Scientist: The target is the ribosomal silencing factor RsfS from Actinomycetes: MTATTESIDLVRAAALAADQKKAENVVAFDVSESLAITDVFMVASAPNERQVSAVVDAVEEALIERFDRRPLRREGKGEGRWVLLDFGDAVIHVLHDEDREFYALERLWGDCPAIDVQLPAPGRPDAAGPADDDAARAV

The starting nanobody is: QLQLVESGGGLVQAGGSMRLSCAASGTISGYDVGWHRQAPGKQRELVAKIFLDSTKYDDSVKGRFTISRDNTKNTVYLQMNSLKVEDTAVYYCAAEYIILSITYYWGQGTQVTVSS

Where do they meet?

Colleague: The binder's CDR2, with D32 of CDR1, lies against a helical patch around target F102, Y103, R107 and L108. CDR3 reaches from that patch across the target strands carrying E75, K77, W82, L84, V91 and H93. Numbering is sequential along each chain and follows no antibody scheme. Every structure and binding effect here is a computational prediction, not a measurement.

Scientist: Binder S54 rests against target F102 and hydrogen-bonds to its backbone and to R107. Does S54D improve, impair or maintain binding?

Colleague: It likely impairs it, so the starting design remains the current lead. The variant has no reliable modelled placement. Aspartate might seem a good partner for arginine, but the small serine hydroxyl probably fits better, and it can donate a hydrogen bond, which charged aspartate cannot.

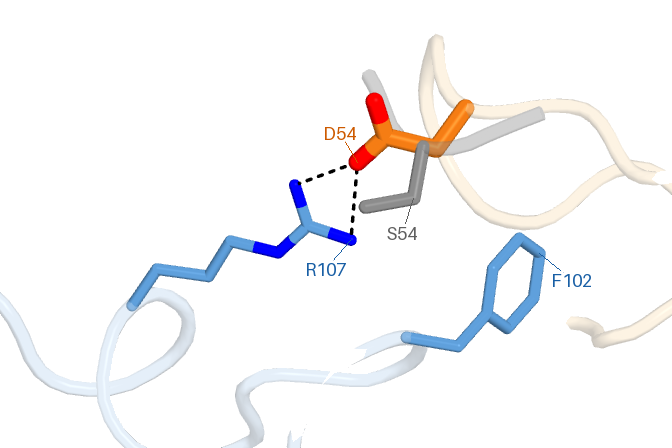
S54D beside target F102 and R107, with the old side chain gray, the new one orange and target residues blue. Throughout, dashed lines are the polar contacts of just the one model drawn; the text goes by what most predictions agree on, which may be fewer bonds.

Scientist: Next door, binder D53 only grazes target R107. Should D53Q go into affinity maturation?

Colleague: No; predicted binding falls sharply. The pose is uncertain, and so slight a contact doesn't explain the loss. Aspartate may help shape the CDR2 turn or attract R107 from a distance.

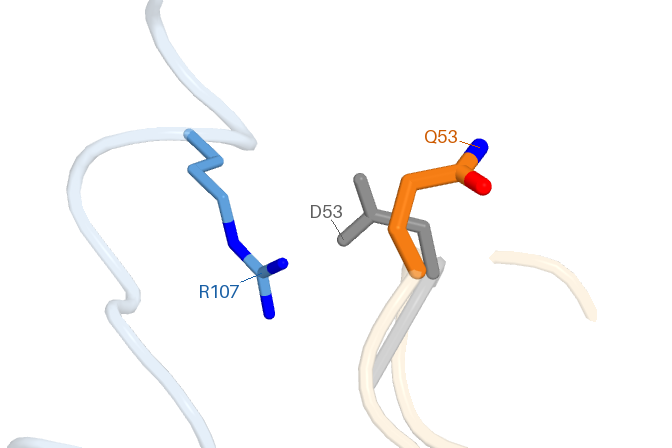
D53Q overlaid on the earlier design's pose, with target R107.

Scientist: In CDR3, L100 contacts target L35 and V91 and makes a backbone hydrogen bond to R73. Suppose L100V is introduced. What happens?

Colleague: Binding is predicted to improve greatly, and this design becomes the current lead. V100 keeps only the V91 contact. Hydrogen bonds from binder I98 to target H93 and from binder S101 to target E75 also disappear, so the contacts don't account for the gain. Perhaps the shorter, beta-branched valine fits with less strain or favours an extended backbone.

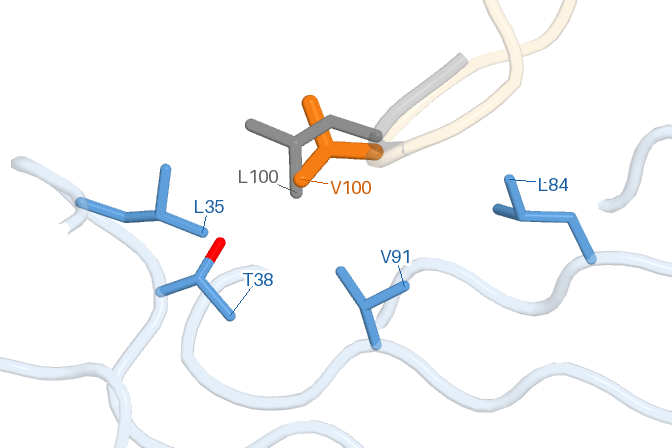
L100V among target L35, T38, L84 and V91.

Scientist: Binder I99 nestles against target L108 and W109, with a backbone hydrogen bond to H93. What's the verdict on I99V?

Colleague: Unfavourable, with much weaker predicted binding. V99 keeps W109 and the H93 bond and touches target F41, while binder I98 regains its own bond to H93. The L108 contact is gone, however. Isoleucine's extra carbon may be needed to fill this hydrophobic space.

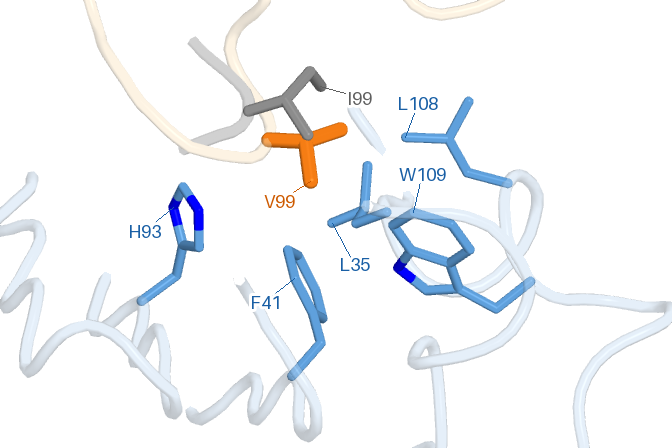
I99V with target L35, F41, H93, L108 and W109.

Scientist: Back to binder D53, at the fringe of target R107. What is your estimate for D53R?

Colleague: It likely impairs binding severely. No dependable pose emerges. Repulsion from R107 is plausible, but neutral glutamine also fares badly, so losing aspartate's charge or compact shape may be the shared cause.

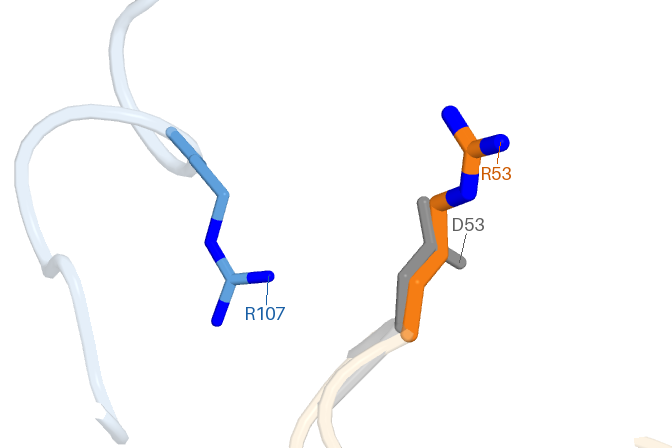
D53R overlaid on the earlier design's pose, with target R107.

Scientist: Binder S101 now only brushes target E75 and L84. Is S101P worth including?

Colleague: No; it is expected to undermine binding badly. Its contacts can't be assigned with confidence. Proline removes a backbone NH and restricts the chain, which could distort CDR3 where it runs along the target's strands.

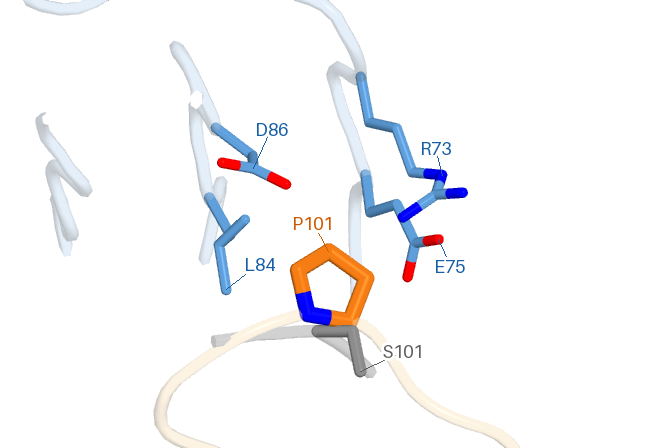
S101P near target R73, E75, L84 and D86.

Scientist: Suppose I99T replaces the binder isoleucine that meets target L108, W109 and H93. What happens to binding?

Colleague: It is predicted to weaken greatly, and the binder's placement becomes unclear. Threonine is beta-branched too, but it is shorter and would put a hydroxyl among hydrophobic side chains, probably a poor exchange.

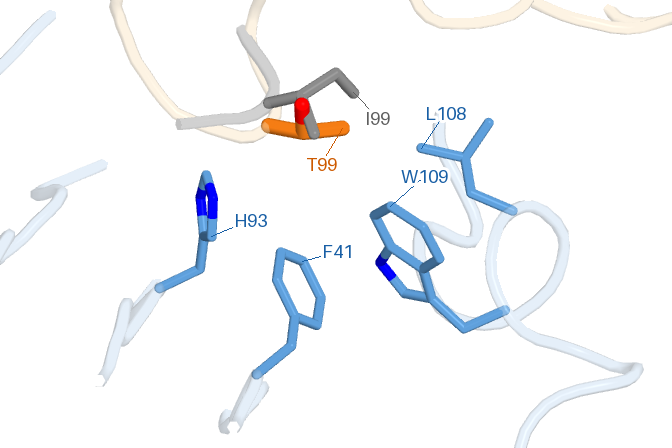
I99T with target F41, H93, L108 and W109.

Scientist: In CDR2, F51 lies against target F102, Y103 and L105. What's the verdict on F51I?

Colleague: Strongly unfavourable in the prediction. There is no trustworthy pose to inspect, but hydrophobicity alone seems insufficient. A broad, flat ring may cover this helical patch in a way that a branched chain cannot.

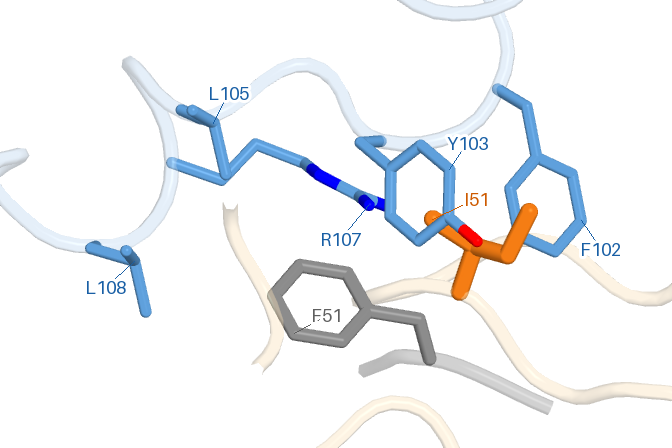
F51I overlaid on the earlier design's pose, with target F102, Y103, L105, R107 and L108.

Scientist: The binder's I102 contacts target E75, K77 and L84, with a backbone hydrogen bond to E75. Does I102T improve, impair or maintain binding?

Colleague: It is predicted to maintain it, and the current lead keeps isoleucine. T102 retains its E75 contacts and adds a hydrogen bond there, but gives up K77 and L84. Binder F51 also loses touch with target F102. The polar gain may roughly offset the lost packing.

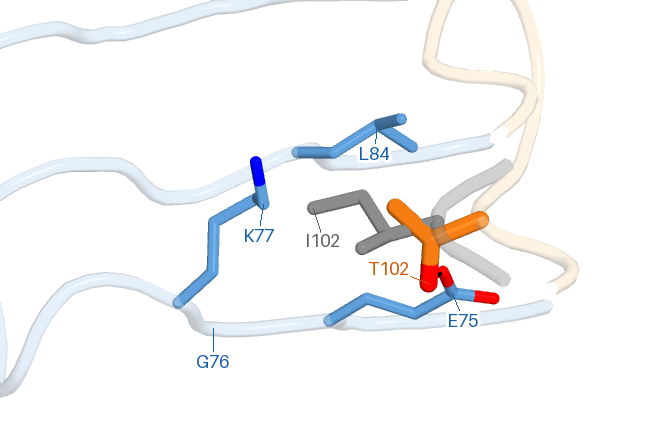
I102T beside target E75, G76, K77 and L84.

Scientist: Binder T55 makes only glancing contact with target F102. Should T55I go forward?

Colleague: Yes; it boosts computed binding and joins L100V in the current lead. I55 still hardly reaches target F102, so the contacts offer no explanation. Isoleucine might stabilize the strand between the interface residues S54 and K56 of the binder.

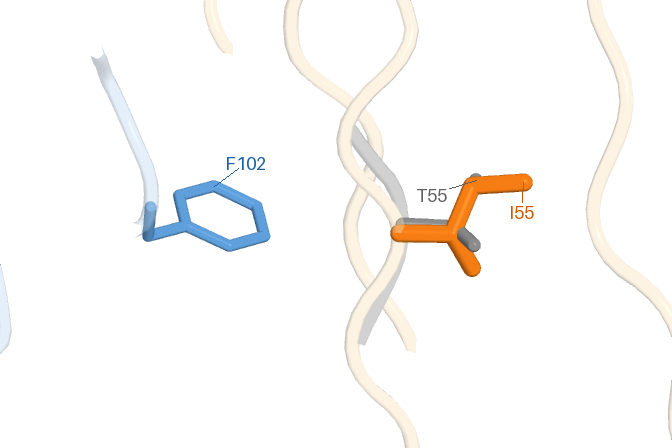
T55I near target F102.

Scientist: In this lead, binder I102 touches target G76 as well as E75, K77 and L84. Suppose I102T is introduced now?

Colleague: Predicted binding weakens, so isoleucine stays. T102 again has both kinds of hydrogen bond to E75, but none of the packing remains. The added bond seems an unreliable replacement for nonpolar contact, and a substitution that is neutral in one background can be costly in another.

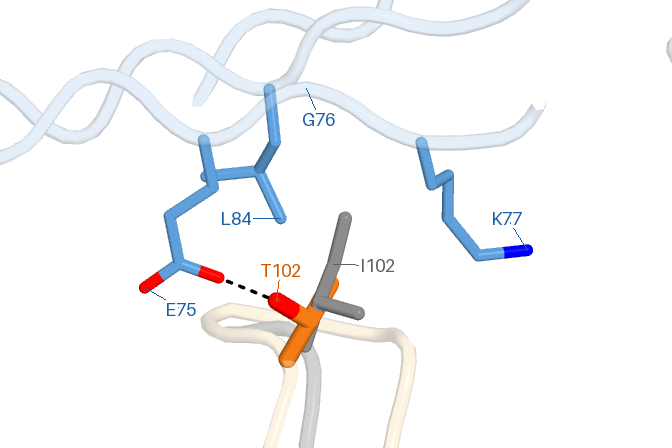
I102T with target E75, G76, K77 and L84.

Scientist: Binder I99 still sits against target L108 and W109 and bonds to H93. What's the verdict on I99S?

Colleague: Unfavourable, with far weaker modelled binding. S99 keeps H93 and W109 but loses L108, as valine does. Elsewhere, binder I98 gains contact with target L105, binder I102 with target W82, and binder S101 bonds to target E75. Meanwhile binder E96 and V100 lose their packing against target K77 and V91, respectively. This rearrangement apparently cannot make up for a small polar residue in a hydrophobic space.

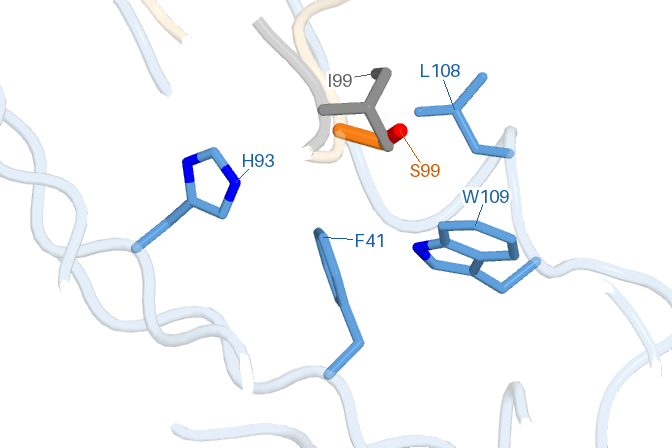
I99S with target F41, H93, L108 and W109.

Scientist: And your estimate for I99R, at that same spot beside target L108 and W109?

Colleague: It likely impairs binding heavily, and the prediction settles on no clear pose. Arginine has length, but would probably bury a charge and crowd the site. Together, the substitutions here suggest that both isoleucine's shape and its nonpolar character matter.

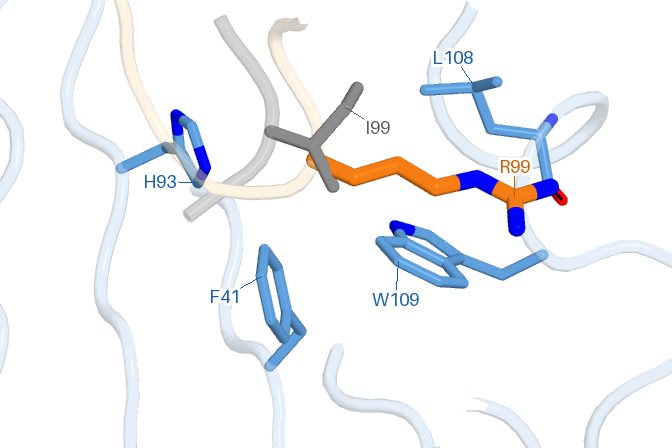
I99R with target F41, H93, L108 and W109.

Scientist: Binder I102 lies over target E75, G76, K77 and L84. Should I102F be taken forward?

Colleague: Yes; binding is predicted to improve, making this design the current lead. The phenylalanine keeps those contacts and the backbone bond to E75, and also reaches target W82. Its ring probably covers more of the strand surface, whereas threonine covers less.

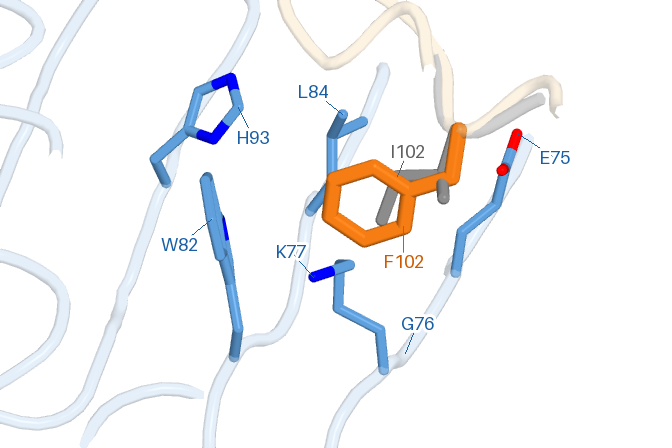
I102F among target E75, G76, K77, W82, L84 and H93.

Scientist: Binder F51 now contacts target Y103, L105 and L108. What would F51D do?

Colleague: Expected binding drops steeply, so the current lead stands. The variant can't be placed reliably. Aspartate removes the ring and would bring a charge next to leucines, which, together with F51I, suggests a need for a large aromatic surface.

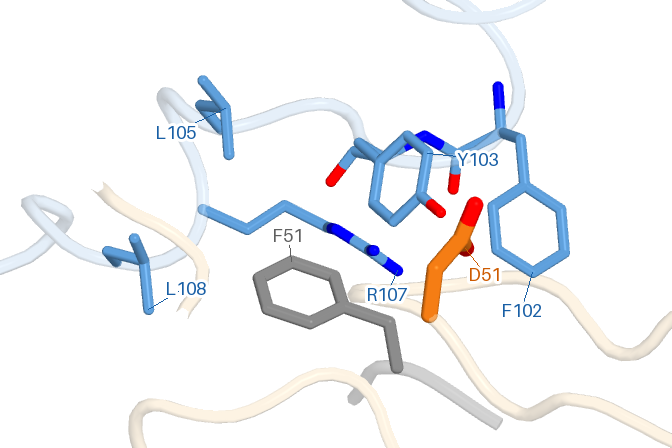
F51D overlaid on the earlier design's pose, with target F102, Y103, L105, R107 and L108.

Scientist: Which design is best overall?

Colleague: The one carrying L100V, T55I and I102F. Its interface is confidently modelled, and its predicted binding is far better than the starting design's. Its sequence is: QLQLVESGGGLVQAGGSMRLSCAASGTISGYDVGWHRQAPGKQRELVAKIFLDSIKYDDSVKGRFTISRDNTKNTVYLQMNSLKVEDTAVYYCAAEYIIVSFTYYWGQGTQVTVSS

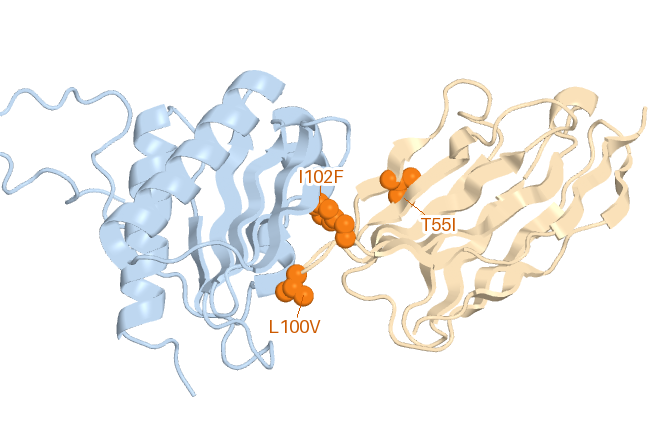
The whole final complex, with the target pale blue, the binder pale orange and side chains that differ from the start as orange spheres.

Scientist: So what does this target want from a binder?

Colleague: The predictions favour hydrophobic side chains of the right shape. On the binder, that means an aromatic F51 against the helical patch, I99 against target L108 and W109, a compact V100 against target V91, and phenylalanine at 102 reaching target W82. In CDR2 they favour the small hydroxyl of S54, along with D53 and I55, although those two scarcely touch the target. Binder D32 and K49 hydrogen-bond to target Y103, and binder E96 forms a salt bridge with target K77, but no substitution tests them.

The predictions argue against shortening I99 or making it polar or charged, removing the ring at 51, and putting glutamine or arginine at 53, aspartate at 54 or proline at 101. Trading packing for a hydrogen bond at binder position 102 is neutral at best.